The target is a BlaI/MecI/CopY family transcriptional regulator from Bacillota: MEKMTDVELQIMDCIWSIGTDVSPSQVLTLLNECFQRGWTLQTLSTYMLRMAGKGYLTYQRKGRVSVYHPLITKDAYFEQTAVDYSKIWGKGVLKRMAAALIKENELSKDDIQDLKDYLDEFDSMGH

The starting binder is a nanobody: EVQLVESGGGVVQPGGSLRLSCVASRINLRRHDMAWYRQTPGNQRDWLATINRGGTIYYADSVKGRFTVSRDNAKNTVYLQMNSLRPEDTALYYCRDNNRGYWGQGTLVTVSS

Modelled complex:
Amino acid sequence: MEKMTDVELQIMDCIWSIGTDVSPSQVLTLLNECFQRGWTLQTLSTYMLRMAGKGYLTYQRKGRVSVYHPLITKDAYFEQTAVDYSKIWGKGVLKRMAAALIKENELSKDDIQDLKDYLDEFDSMGH
Amino acid sequence: EVQLVESGGGVVQPGGSLRLSCVASRINLRRHDMAWYRQTPGNQRDWLATINRGGTIYYADSVKGRFTVSRDNAKNTVYLQMNSLRPEDTALYYCRDNNRGYWGQGTLVTVSS
Repeated sequence: MEKMTDVELQIMDCIWSIGTDVSPSQVLTLLNECFQRGWTLQTLSTYMLRMAGKGYLTYQRKGRVSVYHPLITKDAYFEQTAVDYSKIWGKGVLKRMAAALIKENELSKDDIQDLKDYLDEFDSMGH
Repeated sequence: EVQLVESGGGVVQPGGSLRLSCVASRINLRRHDMAWYRQTPGNQRDWLATINRGGTIYYADSVKGRFTVSRDNAKNTVYLQMNSLRPEDTALYYCRDNNRGYWGQGTLVTVSS
């Protein structure tokens, strides 16, 4: 799968946040609010059509507007990214990332407990 | 199977408030991005709001300032607080698990005098 550019990832993050039945106007609102871009609907629609051509999205016409659906989930994309990092940086990368996020207060106590619970669930499935 | 059950819908006068609940089973909502939608007959479902697993919240322009999303992970429940309701808010309201694409069955909100 082709790696997304930073711009494409910002657009995809907006699309994933909406979920499904996504219109370019909804994406434009989030993109301009969250990333403070001064884009027009035409510019964004061009990107989304290209991204559909790359296999990130599918779309249908409904009247005068196009309605988009992501073909790749946020989880699936970032899981593949994590696998790619582990091939470069070794299996210790998970521990280092967790430590860094804890240091920056980006993992709450609840986040840490959820990770522990997830790992325990995986062990109980016989892995 | 993931199950999402919405509740809290009903009939309310314009300017009133309602709080919708979406209770999930067989998933841990803490790990999921959850969205609210609404639908009127013959129309597409309208996205209203999303709360991401990290706590970031997004709103559609049409409801910003009037609707508030929150989540209680201990109860595995997402809420939609709807204030200053208008007749055009009359719709069937759905929650959605954006990670898995599962929908609840919906709860009806009617805003009329």

The site is largely helical. The binder's CDR2, CDR3 and framework gather around target residues 17 to 20 and reach target Asp75, while CDR1 faces an acidic stretch containing target Asp110, Asp111 and Asp114. All structures and binding changes here come from computation, with nothing measured in the lab. Numbering is sequential along each chain, and the baseline is the best design so far.

## Mutant 1

How do Arg30 to Val and Arg96 to Tyr rate as changes to the binder? They are predicted to be very harmful. In CDR1, Arg30 forms a salt bridge with target Asp111 and lies against Asp110 and Asp114; in CDR3, Arg96 rests on target Thr20. The mutant has no reliable pose. Removing positive charge beside three aspartates may be costly, but either substitution could be responsible.

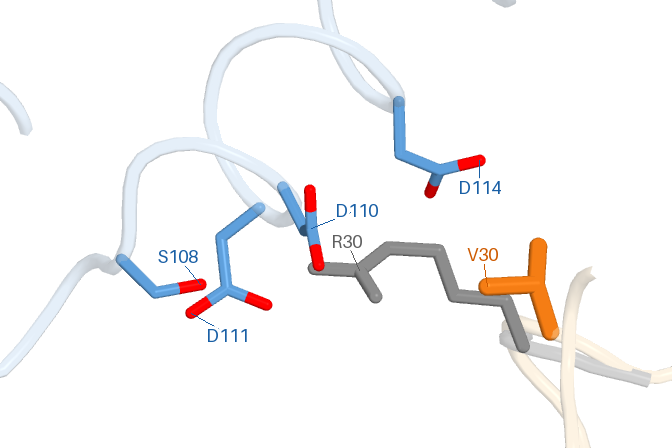
Arg30 to Val, overlaid on the baseline pose near target Asp110, Asp111 and Asp114, with the old side chain gray, the new one orange and target residues blue. Here and below, any dashes link polar atoms that lie close in one sampled model; the text counts only contacts that most of the models share.

## Mutant 2

Does Arg30 to Lys reduce affinity? No, predicted affinity holds steady. Lysine gives up the contacts with target Asp110 and Asp111 but pairs with Asp114, so either positive side chain seems to serve. The baseline keeps arginine.

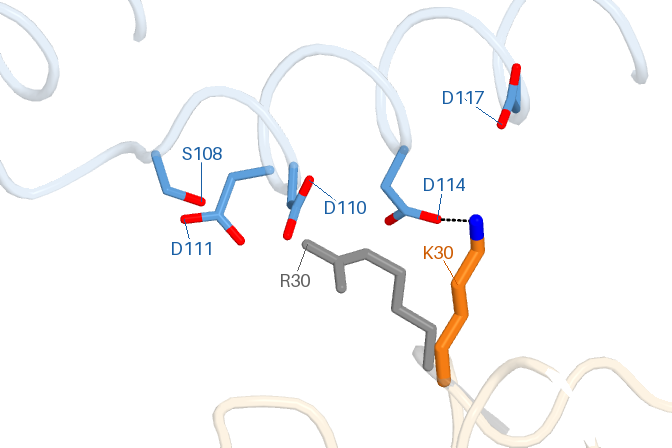
Arg30 to Lys beside target Asp110, Asp111 and Asp114.

## Mutant 3

Do Arg31 to Tyr and Asn52 to Lys hurt or help? They help predicted binding, and both enter the baseline. Tyr31 trades arginine's salt bridges with target Asp114 and Glu121 for hydrogen bonds to Asp111 and Asp114. In CDR2, Asn52 only grazes target Lys74, whereas lysine forms a salt bridge with target Asp13 and a hydrogen bond to Ser17. That new anchor may contribute, though the two effects cannot be separated.

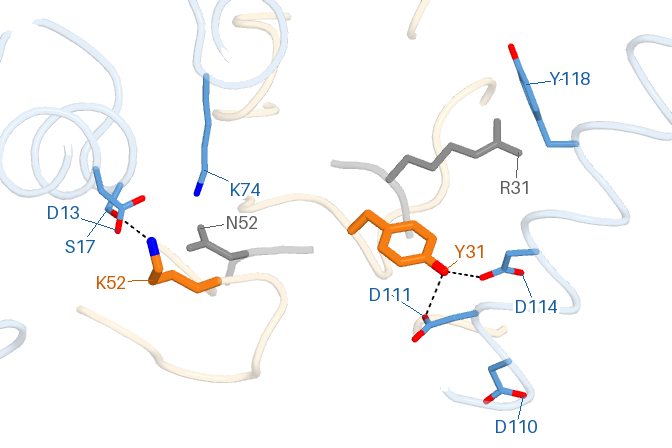
Arg31 to Tyr and Asn52 to Lys with target Asp13, Ser17, Lys74, Asp111 and Asp114.

## Mutant 4

Is the mutant with Tyr31 to Asp, Ala35 to Ser and Arg100 to Ile better, worse or the same? Worse, by prediction. Asp31 loses tyrosine's hydrogen bonds and puts negative charge near target Asp111. Ile100 still touches target Asp75 but cannot keep arginine's salt bridges to it and Glu79. Both plausibly hurt, while Ser35, like alanine, just brushes target Ile18.

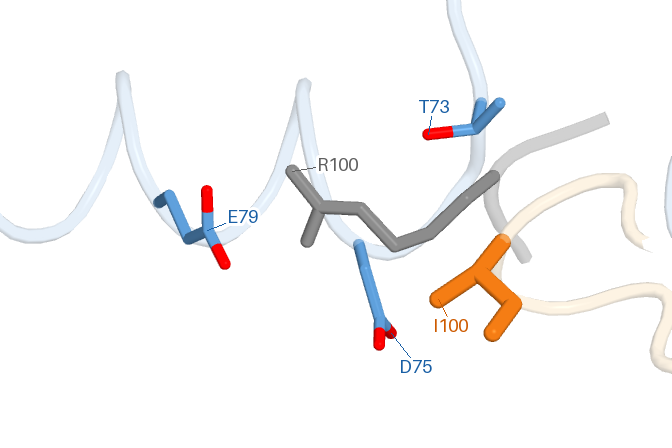
Arg100 to Ile near target Asp75 and Glu79.

## Mutant 5

True or false: Lys52 to Tyr would outperform the baseline? False, it is predicted to fall far behind. No dependable pose emerges. A bulky, uncharged ring cannot reproduce lysine's salt bridge with target Asp13, which suggests that this pairing matters.

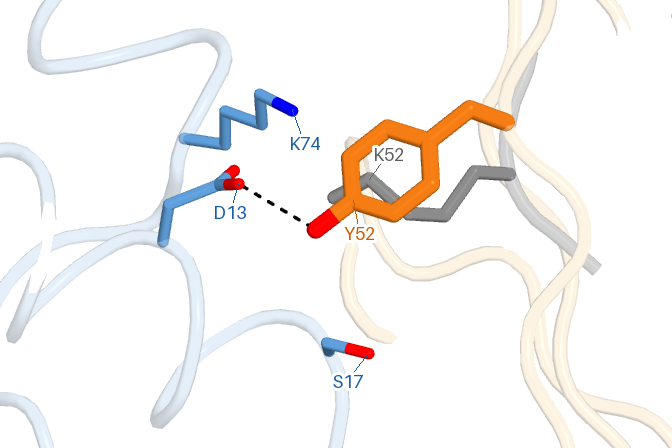
Lys52 to Tyr near target Asp13, Ser17 and Lys74.

## Mutant 6

How do Thr50 to His and Lys52 to Leu rate? Very harmful, the prediction says, and the binder's placement becomes uncertain. Thr50 sits against target Ser17 and hydrogen-bonds to its backbone, where histidine may be too large. Losing the charge that pairs with target Asp13 could also suffice.

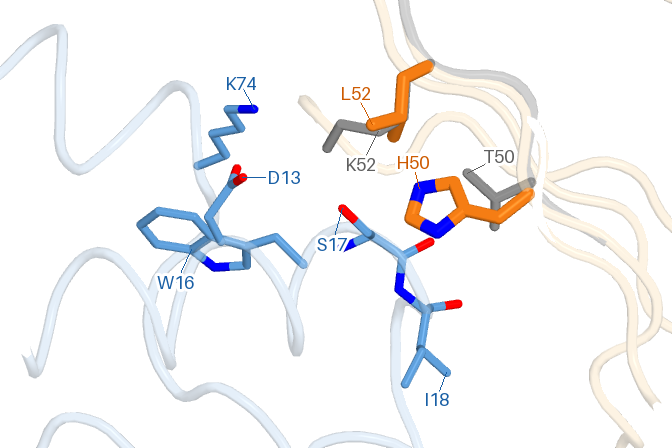
Thr50 to His and Lys52 to Leu, overlaid on the baseline pose near target Asp13 and Ser17.

## Mutant 7

Do Asn28 to Leu and Ile57 to Gln reduce affinity? Yes, predicted affinity drops sharply. Asn28 in CDR1 hydrogen-bonds to target Asp114, which a leucine side chain cannot do, while Ile57 in CDR2 has no lasting contact. Without a trustworthy pose, the cause stays open.

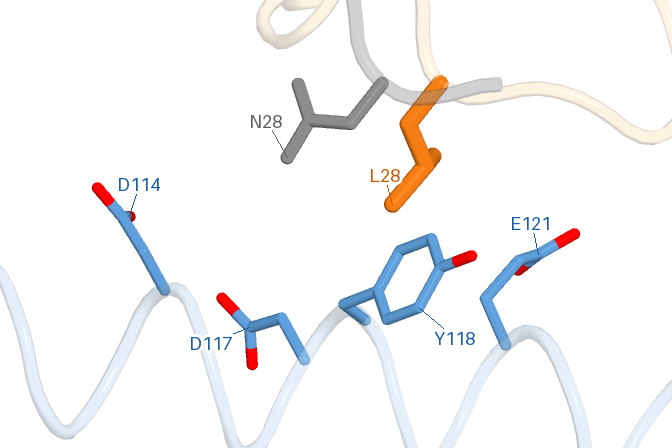
Asn28 to Leu near target Asp114, Asp117 and Tyr118.

## Mutant 8

Do Lys52 to Arg, Arg53 to Asn and Asn98 to Gly hurt or help? Neither, in the prediction, so the baseline stands. Arg52 keeps the salt bridge with target Asp13, and Asn53 removes a positive charge near target Lys74. In CDR3, Gly98 forfeits asparagine's hydrogen bonds to the backbone of target Trp16, Ser17 and Ile18. Gains and losses may cancel.

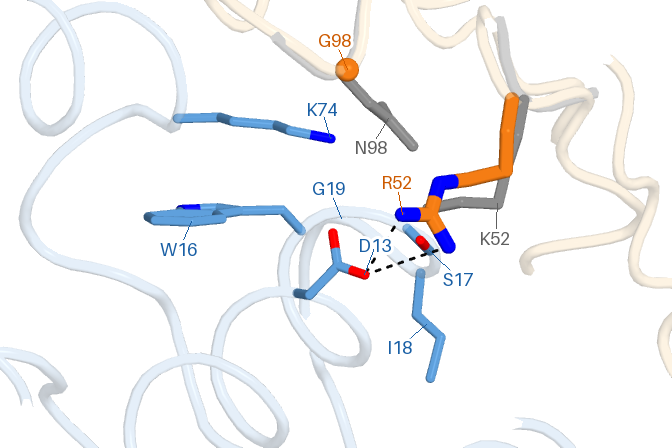
Lys52 to Arg and Asn98 to Gly around target Asp13, Trp16, Ser17 and Ile18.

## Mutant 9

Is the mutant with Leu29 to Val, Gly54 to Ser and Thr56 to Ile better, worse or the same? It is predicted to bind better and becomes the baseline. None of these CDR1 and CDR2 positions holds a contact before or after. Binder Arg53 no longer sits near target Lys74, so a shift in loop shape may ease repulsion, but that is speculative.

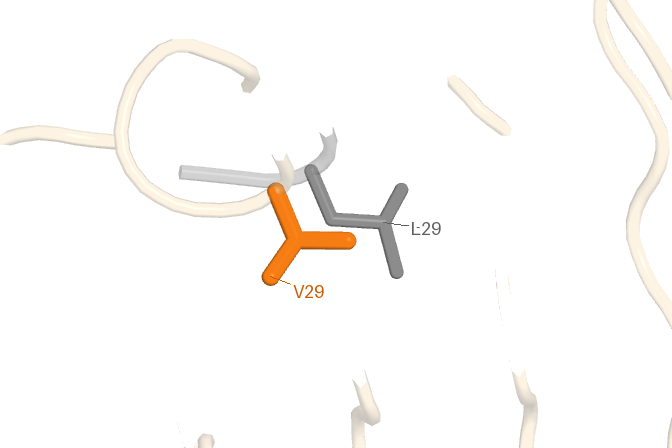
Leu29 to Val, with no target residue near enough to draw.

## Mutant 10

True or false: Ile57 to Gln would outperform the baseline? False, the two are expected to tie, and isoleucine stays. Neither side chain engages the target. This points to Leu28 as the problem in mutant 7, although the baseline differs. Yet binder Asn28 loses its hydrogen bond to target Asp114 here without penalty, so that bond alone is a poor explanation.

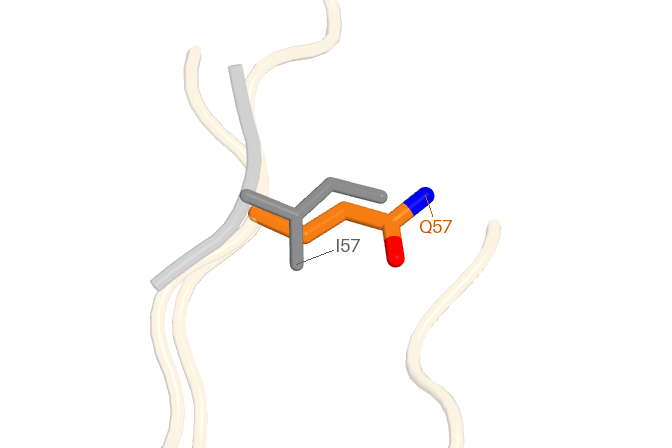
Ile57 to Gln, with no target residue in drawing range.

## Mutant 11

How do Asn28 to Met and Asn98 to Phe rate? They are computed to be very harmful, leaving no credible pose. Both put hydrophobic groups in place of amides that hydrogen-bond, Asn28 to target Asp114 and Asn98 to the backbone of target Trp16 and Ser17. Since glycine is tolerated at 98 in mutant 8, any harm from phenylalanine may come from bulk.

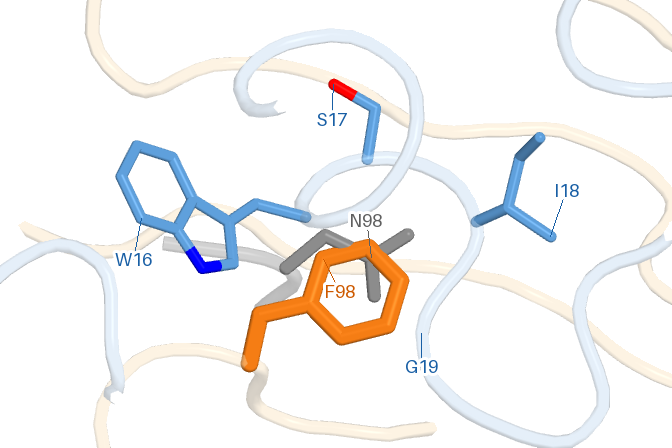
Asn98 to Phe beside target Trp16, Ser17, Ile18 and Gly19.

## Mutant 12

Do Arg30 to Lys, Tyr58 to His and Arg100 to His reduce affinity? Yes, predicted affinity falls. Tyr58 in CDR2 covers target Ser17, Leu30 and Cys34; the smaller histidine keeps only Leu30 and adds a hydrogen bond to target Glu33. His100 swaps salt bridges with target Asp75 and Glu79 for a hydrogen bond to Asp75. Lys30 still pairs with target aspartates, making the histidines the likelier causes.

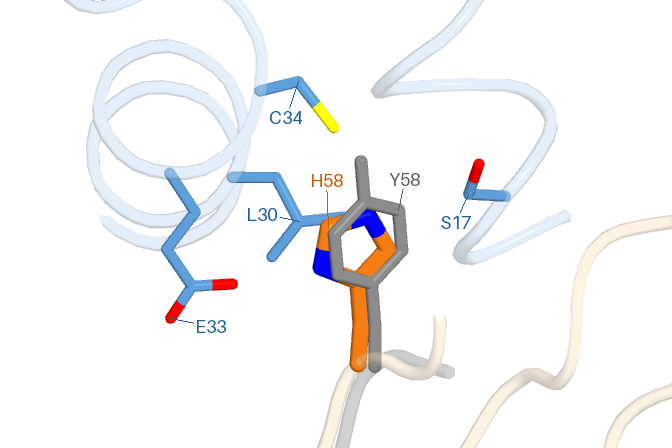
Tyr58 to His with target Ser17, Leu30, Glu33 and Cys34.

## Mutant 13

Does Arg53 to Ser hurt or help? It helps, according to the prediction, and joins the baseline. Neither residue has a persistent target contact, and binder Asn28 loses its bond to target Asp114, so the contacts do not explain the gain.

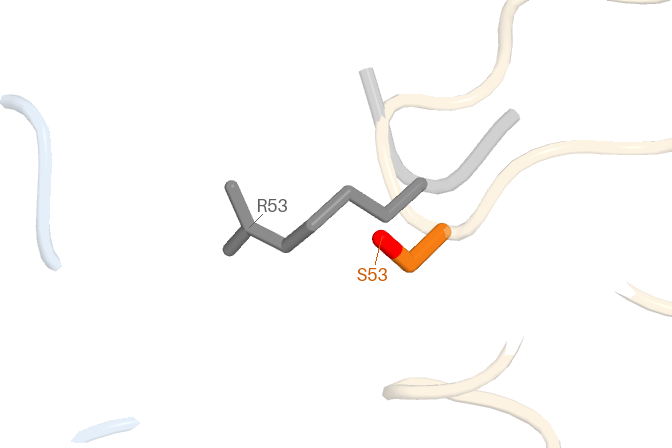
Arg53 to Ser, with no target residue close enough to show.

## Mutant 14

Is Asn98 to Gln better, worse or the same? Predicted binding is about the same, and asparagine stays. The longer amide preserves the hydrogen bonds to the backbone of target Trp16 and Ser17 and adds one to Ile18, with no evident benefit.

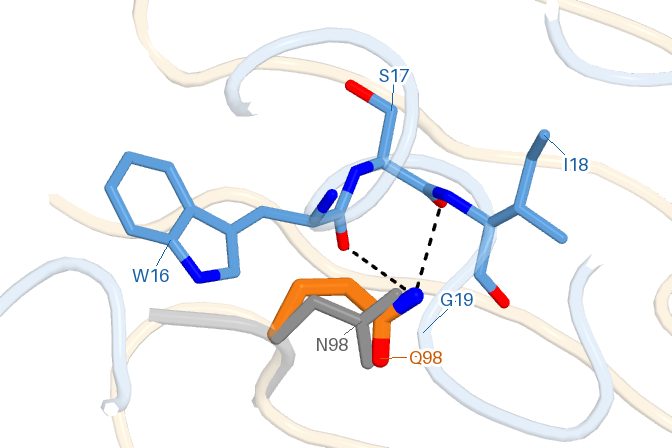
Asn98 to Gln beside target Trp16, Ser17 and Ile18.

## Mutant 15

True or false: Arg30 to Val, Asp33 to Phe and Tyr58 to Lys would outperform the baseline? False, the mutant is predicted to do far worse. It finds no convincing pose. Arg30's salt bridge to target Asp111, Asp33's to target Lys74 and Tyr58's ring against target Leu30 and Cys34 are removed together, so none can be singled out.

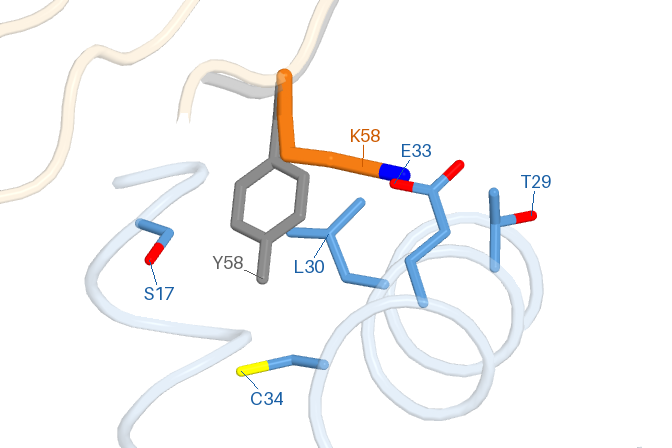
Tyr58 to Lys, overlaid on the baseline pose near target Ser17, Leu30 and Cys34.

## Mutant 16

How do Arg96 to Ser and Asn98 to Tyr rate? Harmful, by prediction. Short Ser96 loses arginine's contact with target Gly19. Tyr98 lies against that glycine instead, but gives up the hydrogen bonds to the backbone of target Trp16 and Ser17. Binder Gln44 and Asn99 each lose a hydrogen bond too, suggesting a wider disturbance.

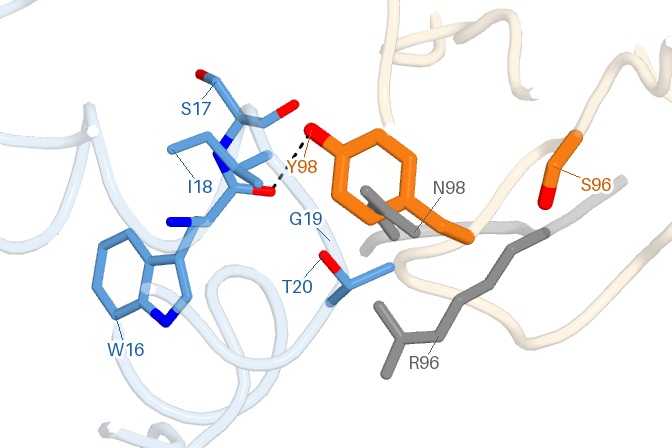
Asn98 to Tyr and Arg96 to Ser around target Trp16, Ser17 and Gly19.

## Mutant 17

Do Tyr31 to Lys and Arg96 to Leu reduce affinity? Yes, modelled affinity falls steeply. Lys31 gains a salt bridge with target Asp114 but loses tyrosine's hydrogen bond to Asp111, and Leu96 scarcely reaches target Gly19. Either could be responsible, but extra positive charge at the acidic patch evidently guarantees nothing.

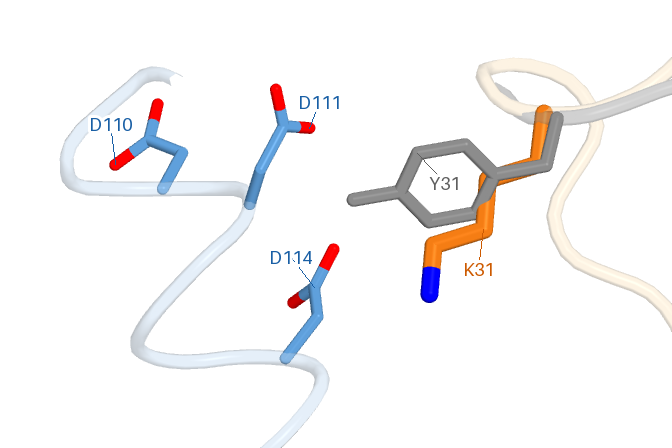
Tyr31 to Lys near target Asp110, Asp111 and Asp114.

## Mutant 18

Does Arg30 to Lys hurt or help on this baseline? Neither, as predicted binding stays level. Lysine loses arginine's hydrogen bond to target Ser108 and contact with Asp110, but forms salt bridges with both Asp111 and Asp114, an apparently even trade. Arginine stays.

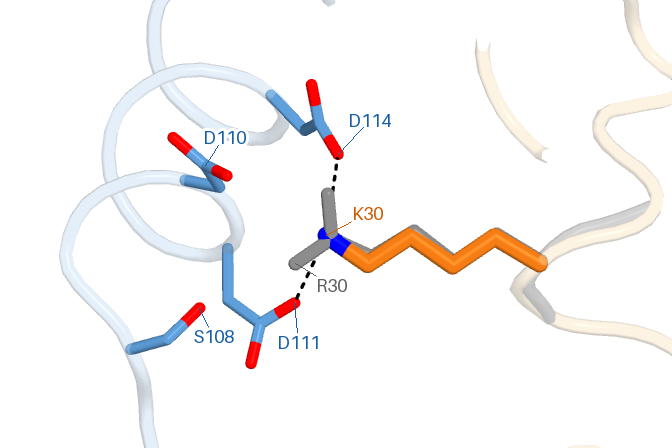
Arg30 to Lys with target Ser108, Asp110, Asp111 and Asp114.

## What the predictions favor

The best design is mutant 13, predicted to bind far better than the start and with a confidently modelled interface. It carries Leu29 to Val, Arg31 to Tyr, Asn52 to Lys, Arg53 to Ser, Gly54 to Ser and Thr56 to Ile.

Its sequence is: EVQLVESGGGVVQPGGSLRLSCVASRINVRYHDMAWYRQTPGNQRDWLATIKSSGIIYYADSVKGRFTVSRDNAKNTVYLQMNSLRPEDTALYYCRDNNRGYWGQGTLVTVSS

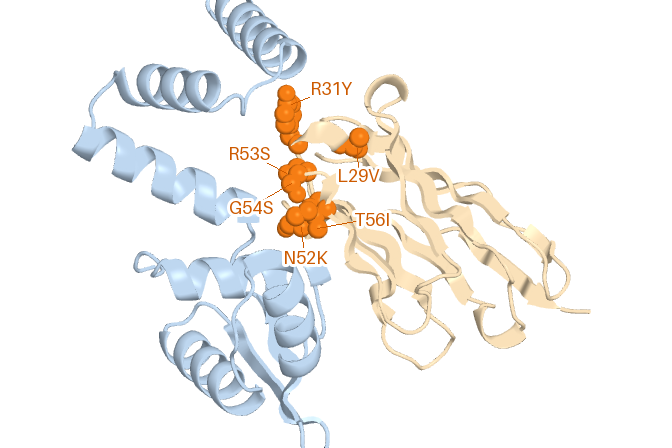
The whole complex, with the target pale blue, the binder pale orange and side chains that differ from the start as orange spheres.

The predictions favor positive side chains facing particular target aspartates: lysine or perhaps arginine at binder position 52 for Asp13, either at 30 for Asp111, and arginine at 100 for Asp75. Binder position 31 does best with a hydrogen-bonding tyrosine, and position 53 prefers serine to arginine.

Around target residues 16 to 19, they favor Thr50 and an amide at 98 to bond with the backbone, and Arg96 against target Gly19. Beside these, the ring of binder Tyr58 covers target Leu30 and Cys34.

The clearest thing to avoid is tyrosine in place of the charge at binder position 52. Valine at 30, charge at 31, hydrophobic residues at 28, rings at 50 or 98, and replacements at 58, 96 or 100 also accompany weaker predicted binding, though only alongside other substitutions.